# Reshaping a minibinder against a DUF192 protein

The target is a DUF192 domain-containing protein from Bellilinea, or possibly one domain of it: MARWVIVQNLNRTETPPIKARLCDSFWAKLRGLMFQKSVGEHEGILIDENSDGVVTTAIHMFFMRFPIAAIWINSNLEVVDTRLARPWAAYHAPVQPARYVLETHPNRLLDFKAGDRVKLLHG

The starting design is a 65-residue minibinder: LLEEFLRLAKETDDSDEEKEELVRDIVKDAKERGEDDPDVQAALFFIIRKISYHINGDPSFLFFR

Folding the sequences together gives this model.
Amino acid sequence: MARWVIVQNLNRTETPPIKARLCDSFWAKLRGLMFQKSVGEHEGILIDENSDGVVTTAIHMFFMRFPIAAIWINSNLEVVDTRLARPWAAYHAPVQPARYVLETHPNRLLDFKAGDRVKLLHG
Amino acid sequence: LLEEFLRLAKETDDSDEEKEELVRDIVKDAKERGEDDPDVQAALFFIIRKISYHINGDPSFLFFR
């Protein structure tokens, strides 16, 4: 069952929102963006671990075909870390506990910084 | 490792369409690259641990590090 969430950066309101597929089940979170050909600059996935953690929100890039911007967001809707992740690259974990990981186009990486607040609009 | 992955995926009682598609894609890619490809082996080892934890609560995915 595909659900989506719009992610807006409240500290950078001129940046376009991102329409993200919500991944909150085991298989959806495991798959992520695996085997996709590409991701658009206004789209991505939002992984929800349902509680804050460092290890639990770590990501893998196995079976990925393109790099992504990983943006970790805690349960207070604050960005805590951002990272460029390359296909098949090593394990990436946030520097502070997060609940969500937004995975989107690499060009969006600099549209988020630690300390920014976001708004999540569930569809 | 591919055979172990398949056995564990089958042990889940999910008739989840996302599971079926992902399993099919992983098998296809592993066969195309070669089952003994180091990247495939690492990915399958990690995924097997994730599935084991999901089924049994086994924290074996922490050994990946």

The site on the target is largely aromatic. F26, W27, A28, L30 and R31 lie in helices, R21 lies on a strand, and loops supply S25, M34, F35, H60, F62, F63 and W88. The binder faces it mainly with helices 2 and 3.

Every structure and effect on binding described here is computed, not measured. Each variant is built from the incumbent, the best design so far, and compared with it.

## D25→L and K50→R

Together, D25→L and K50→R leave predicted binding about the same. In binder helix 2, D25 forms a salt bridge with target R31 and touches target F35; leucine keeps only the F35 contact. In helix 3, arginine lies against target F26 as lysine does. The salt bridge may be dispensable, although the paired changes could offset each other. Neither is kept.

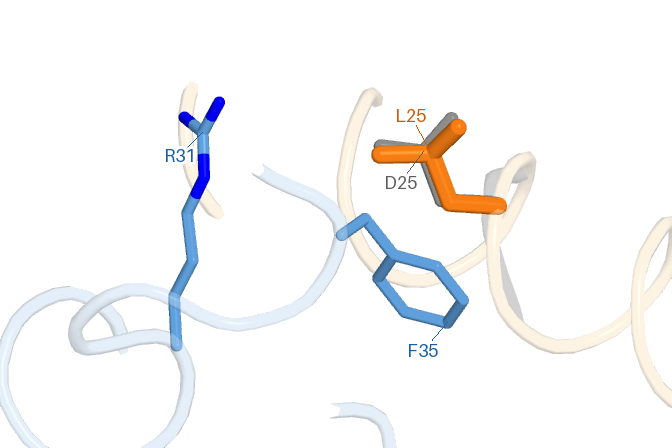
D25→L beside target R31 and F35, with the old side chain gray, the new one orange and target residues blue. In every panel, a dashed line is a polar contact in that particular model; the text counts only contacts that most of the models share.

## A43→L

A43→L is predicted to impair binding. The methyl group of A43, in binder helix 3, sits against target F62 and F63. Leucine touches F35 and F63 instead, and the pose shifts. New contacts appear elsewhere, but binder I26 and D29 leave F63, and binder R33 leaves target W88. The likely explanation is that a larger side chain cannot fit without displacing the binder. Alanine stays.

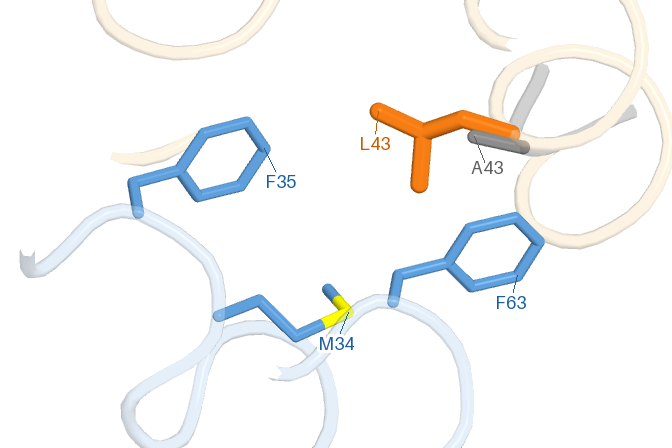
A43→L with target M34, F35 and F63, the old binder laid onto the new pose.

## D39→R

With D39→R, the modelled interaction gets stronger. Both side chains reach from binder helix 3 to target W88, although binder R33 loses its contact with that ring in the variant. Arginine's long chain and flat guanidinium group may suit an indole better than a short carboxylate does, or removing the negative charge may be what helps. This variant becomes the incumbent.

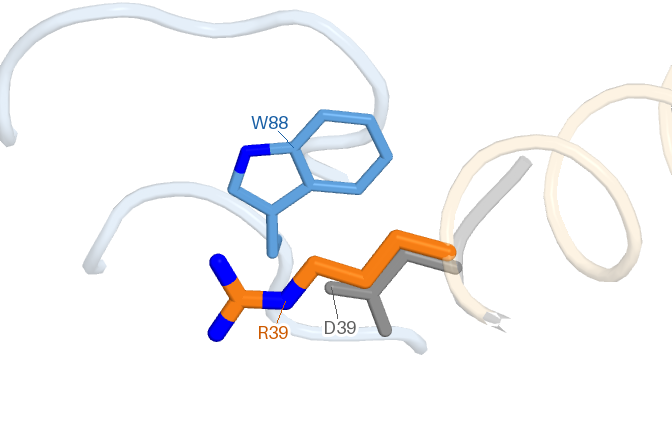
D39→R next to target W88.

## D16→Y and D25→Y

The variant with D16→Y and D25→Y ranks far worse. In the incumbent, binder loop residue D16 touches target W27, whereas tyrosine finds no steady partner. Y25 retains the contact with target F35. Binder R33 returns to target W88, but binder E18 leaves W27. Weaker packing around W27 may contribute, though the effects of the two tyrosines cannot be separated. Both are discarded.

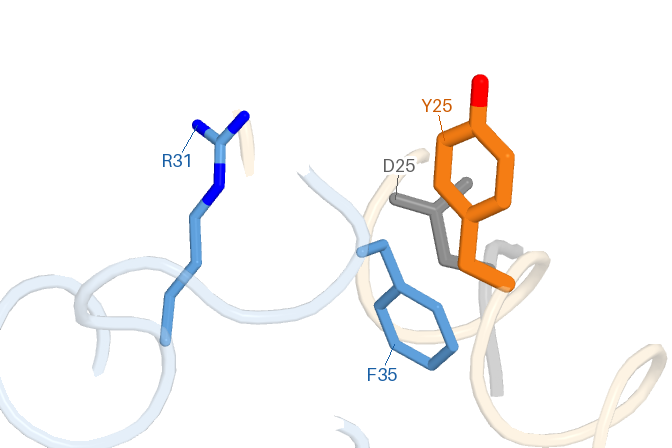
D25→Y near target R31 and F35.

## K19→E and R33→V

Combining K19→E and R33→V, both in binder helix 2, is expected to reduce affinity. Position 19 stays against target W27, and position 33 only grazes target W88 with either side chain. Binder D29 gains a salt bridge to target R65, while binder E18 loses one to target R21. An aromatic ring generally favors lysine over glutamate as a neighbor, but either change could be responsible. The incumbent stands.

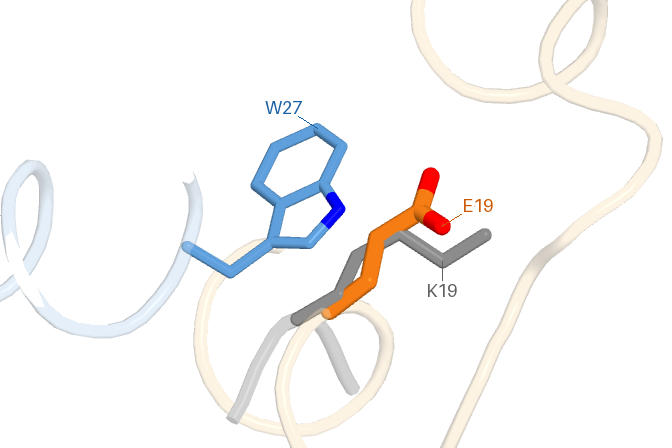
K19→E alongside target W27.

## I47→L

After I47→L, the modelled interaction is weaker. From binder helix 3, isoleucine spans target L30 and F63, while leucine reaches only L30. Binder F64 also loses contact with target Y91. The two isomers are similar in size and hydrophobicity, so the position of the branch probably determines the fit. Isoleucine is retained.

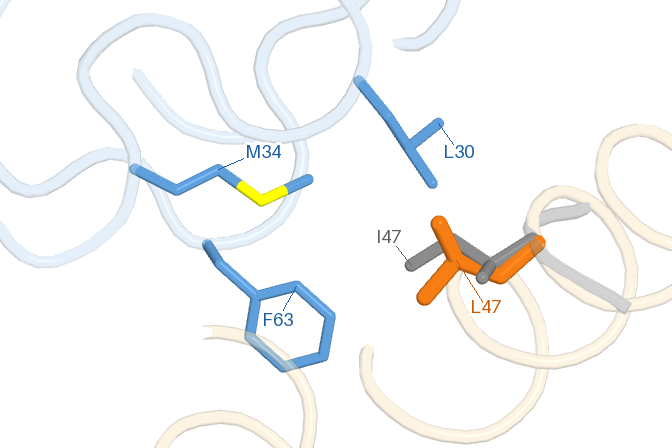
I47→L among target L30, M34 and F63.

## E18→D and R39→Q

The pair E18→D and R39→Q is predicted to improve binding. E18, in binder helix 2, forms a salt bridge with target R21 and touches W27 and A28. The shorter aspartate keeps these partners and also meets target R31, through both packing and a salt bridge. Q39 maintains the contact with target W88, and binder L22 now reaches target M34.

A carboxylate shared between arginines is a plausible source of the gain, but neither change is tested alone. The result does suggest that position 39 needs no positive charge. Both changes pass into the new incumbent.

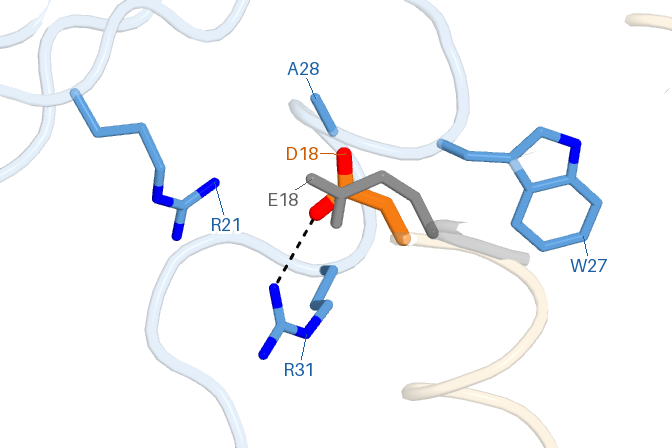
E18→D with target R21, W27, A28 and R31.

## D18→F and D25→V

Introducing D18→F and D25→V gives a variant that ranks far worse. It has no reliably modelled placement on the target, so its contacts cannot be read. Phenylalanine cannot reproduce the salt bridges from D18 to target R21 and R31, and valine, which replaces the aspartate beside target F35, is less favorable in a helix. Removing both acids near this basic patch may be costly. The aspartates remain.

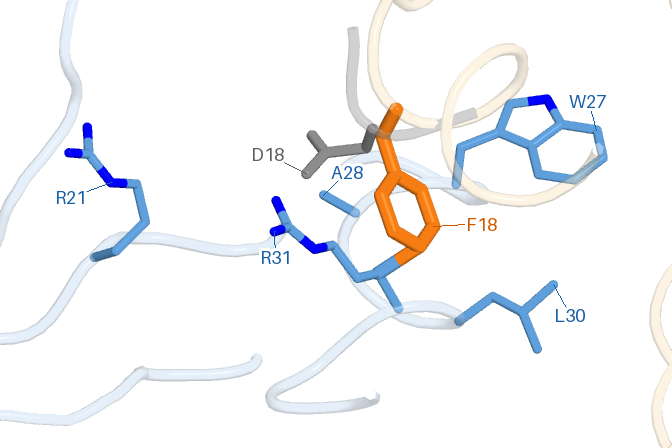
D18→F, shown with target R21, W27, A28, L30 and R31.

## E21→D

E21→D makes little difference to expected affinity. Either acid in this position of binder helix 2 lies against target R31 and forms a salt bridge with it. The flexible arginine can presumably adjust to the shorter partner. The incumbent keeps E21.

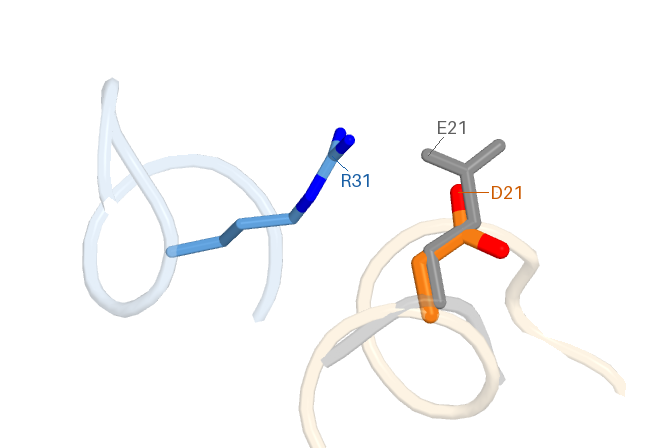
E21→D facing target R31.

## D29→I

Predicted binding is greatly impaired by D29→I. Isoleucine in binder helix 2 touches target F35 and F63 just as aspartate does, and the only contact lost is a distant one, between binder K50 and target F26. The contacts do not explain so large an effect. Aromatic neighbors alone are evidently a poor guide to where a hydrophobic residue belongs, and D29 stays.

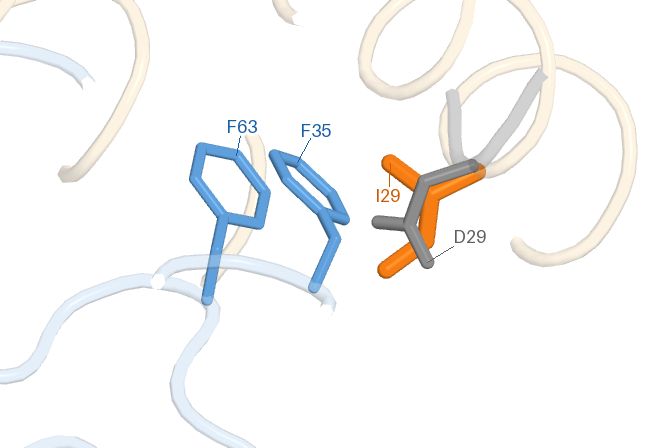
D29→I beside target F35 and F63.

## K19→Y and I47→L

Pairing K19→Y with I47→L is expected to reduce affinity sharply. Y19 still touches target W27, and L47 again keeps target L30 but misses F63. Binder D18 also loses its salt bridge to target R21 and its contacts with W27 and A28. Since I47→L ranks worse alone in an earlier incumbent, it probably contributes here, and the bulky tyrosine may add to the cost by disturbing its neighbor D18. Neither is adopted.

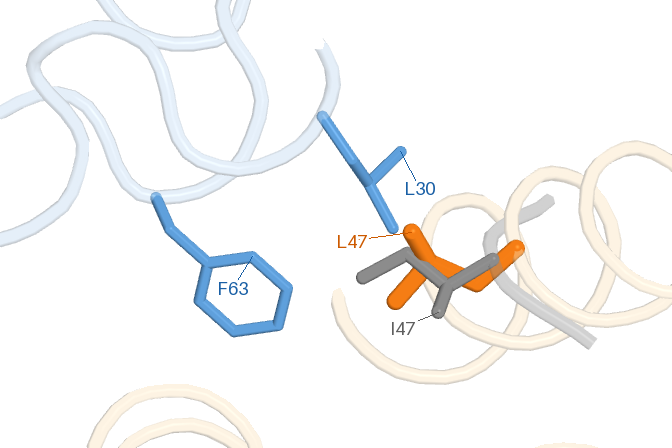
I47→L with target L30 and F63.

## H54→L

With H54→L, the ranking is essentially unchanged. Histidine and leucine both rest against target F26 from binder helix 3. This contact seems to need neither a ring nor hydrogen-bonding groups, and added hydrophobicity brings no clear predicted benefit. H54 remains.

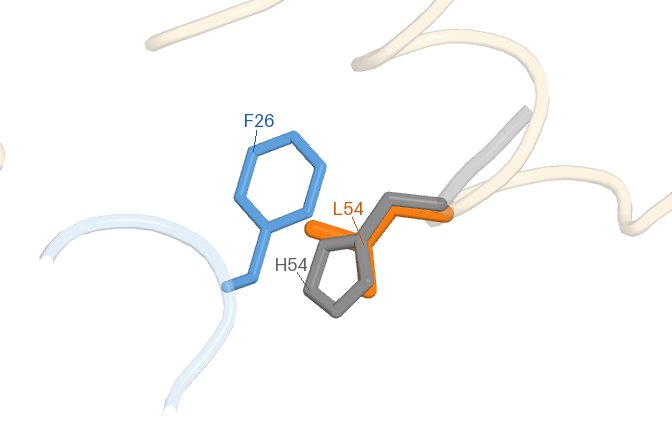
H54→L next to target F26.

## A43→V and F46→Y

The modelled interaction gets much weaker with A43→V and F46→Y, both in binder helix 3. A43 touches target F62, F63 and W88 in the incumbent, but valine keeps only F63. Y46 stays against target H60, adds a hydrogen bond to it, and trades F62 for F63.

Elsewhere, binder D18, L22 and I26 lose packing with target R31, M34 and F63, respectively, and binder R33 approaches the like-charged target R65. The disruption recalls A43→L and suggests crowding at position 43, although this pair cannot establish that. The incumbent is unchanged.

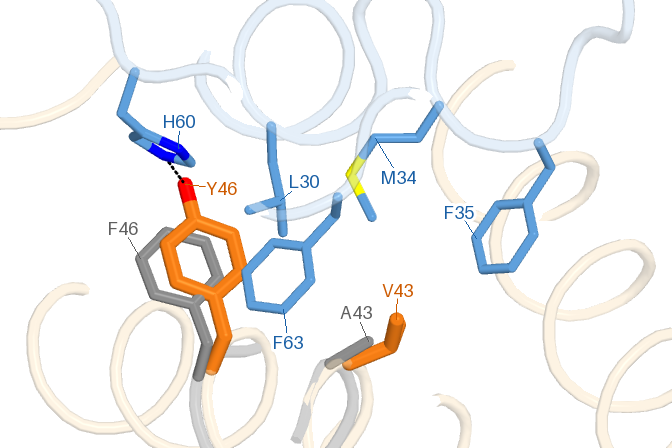
A43→V and F46→Y with target L30, M34, F35, H60 and F63, the old binder laid onto the new pose.

## F46→Y and H54→N

When F46→Y accompanies H54→N, predicted binding holds about level. Y46 touches target H60 and F62 as phenylalanine does, N54 stays against target F26, and binder F64 gains a contact with H60. Tyrosine thus appears tolerable at position 46, which points to valine, or its combination with tyrosine, as the difficulty in the preceding variant. Neither change is carried forward.

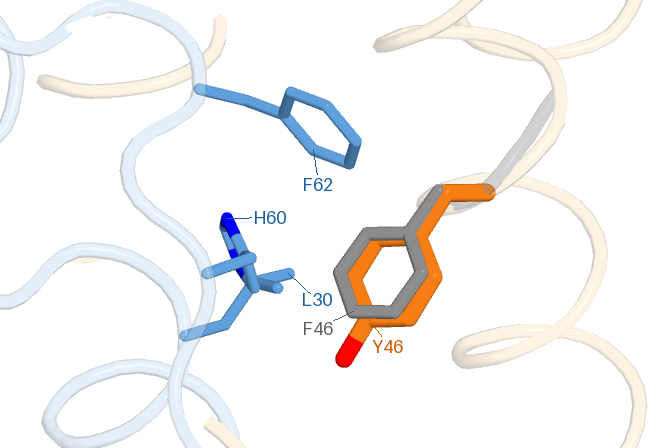
F46→Y near target L30, H60 and F62.

## F46→I

The F46→I variant ranks about level with the incumbent. Isoleucine keeps the contact with target F62 but does not reach H60. An aromatic ring therefore seems optional here, and the H60 contact probably contributes little. F46 is retained.

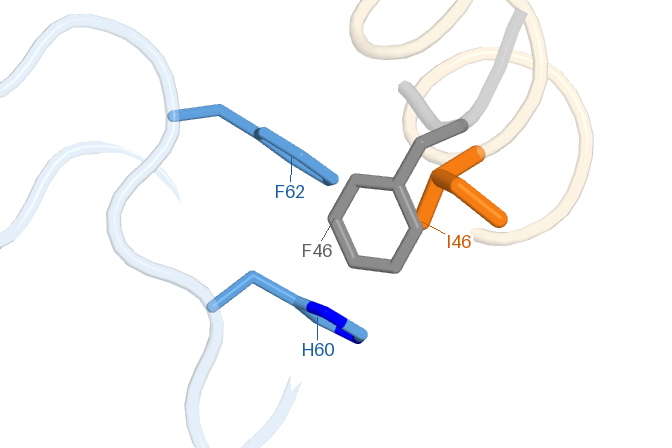
F46→I with target H60 and F62.

## I51→F

I51→F is predicted to impair binding severely. Both side chains project from binder helix 3 against target F26 and W27, so no lost contact accounts for the result. A large, rigid ring may fit poorly in a space that suits isoleucine. I51 stays.

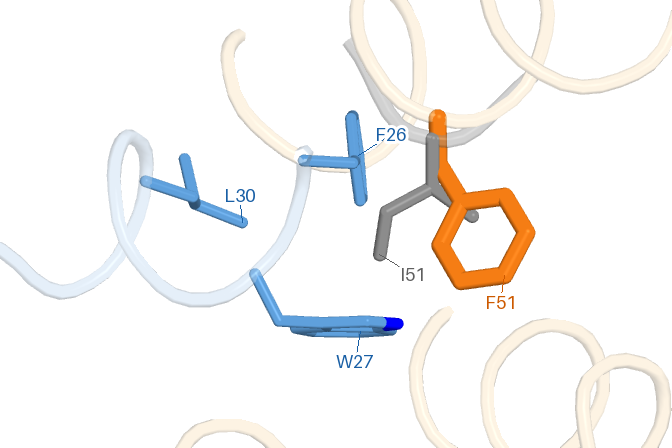
I51→F among target F26, W27 and L30.

## L22→F and A43→Q

Expected affinity falls steeply with L22→F and A43→Q. From binder helix 2, L22 touches target W27, L30, R31, M34 and F35; phenylalanine keeps all but M34. Q43 retains target F63 but exchanges F62 and W88 for M34 and F35.

New polar contacts link binder D18, D25 and D29 to target S25, R31 and R65, respectively. However, binder D16 and D18 leave target W27, and D18 loses its bridge to R21. Enlarging two central side chains probably spoils the fit, though their shares are unknown. Both changes are dropped.

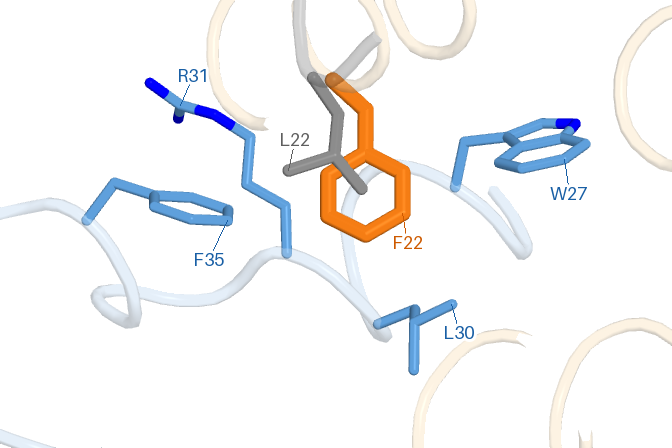
L22→F with target W27, L30, R31 and F35, the old binder laid onto the new pose.

## The resulting design

The best design overall comes from the variant with E18→D and R39→Q. It ranks better than the start, from which it differs by E18→D and D39→Q, and its interface is modelled with confidence.

Its sequence is: LLEEFLRLAKETDDSDEDKEELVRDIVKDAKERGEDDPQVQAALFFIIRKISYHINGDPSFLFFR

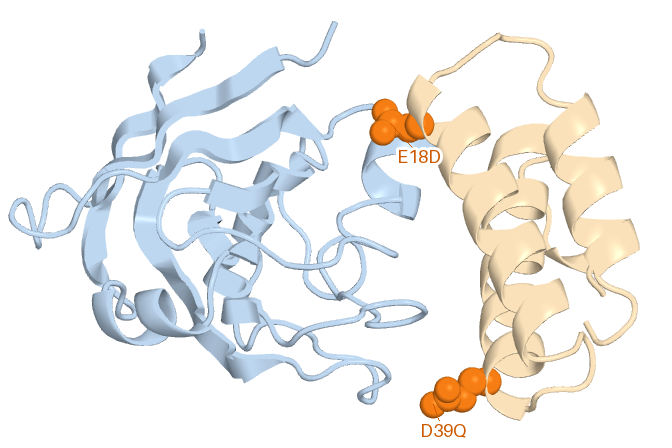
The whole final complex, with the target pale blue, the binder pale orange and the side chains that differ from the start as orange spheres.

## What this target wants

The predictions favor a closely fitted aliphatic center. Binder L22 sits among target W27, L30, R31, M34 and F35, with binder I26 against F35 and F63. Position 47 favors isoleucine across target L30 and F63, position 51 favors isoleucine against F26 and W27, and position 43 favors alanine beside F62, F63 and W88. Every variant that enlarges position 22, 43 or 51 ranks worse, although only the last two are tested alone.

Around this center, the models favor polar side chains: aspartate at binder position 18 between target R21 and R31, either acid at 21, and glutamine or arginine at 39 against target W88. D29 is best retained, as is K19, though the evidence for lysine comes only from paired changes. Positions 46 and 54 are more permissive, accepting several side chains with no clear predicted gain.

The main things to avoid, on these predictions, are extra bulk in the center, stripping the acids near the target's arginines, and adding hydrophobic residues simply because an aromatic ring is nearby.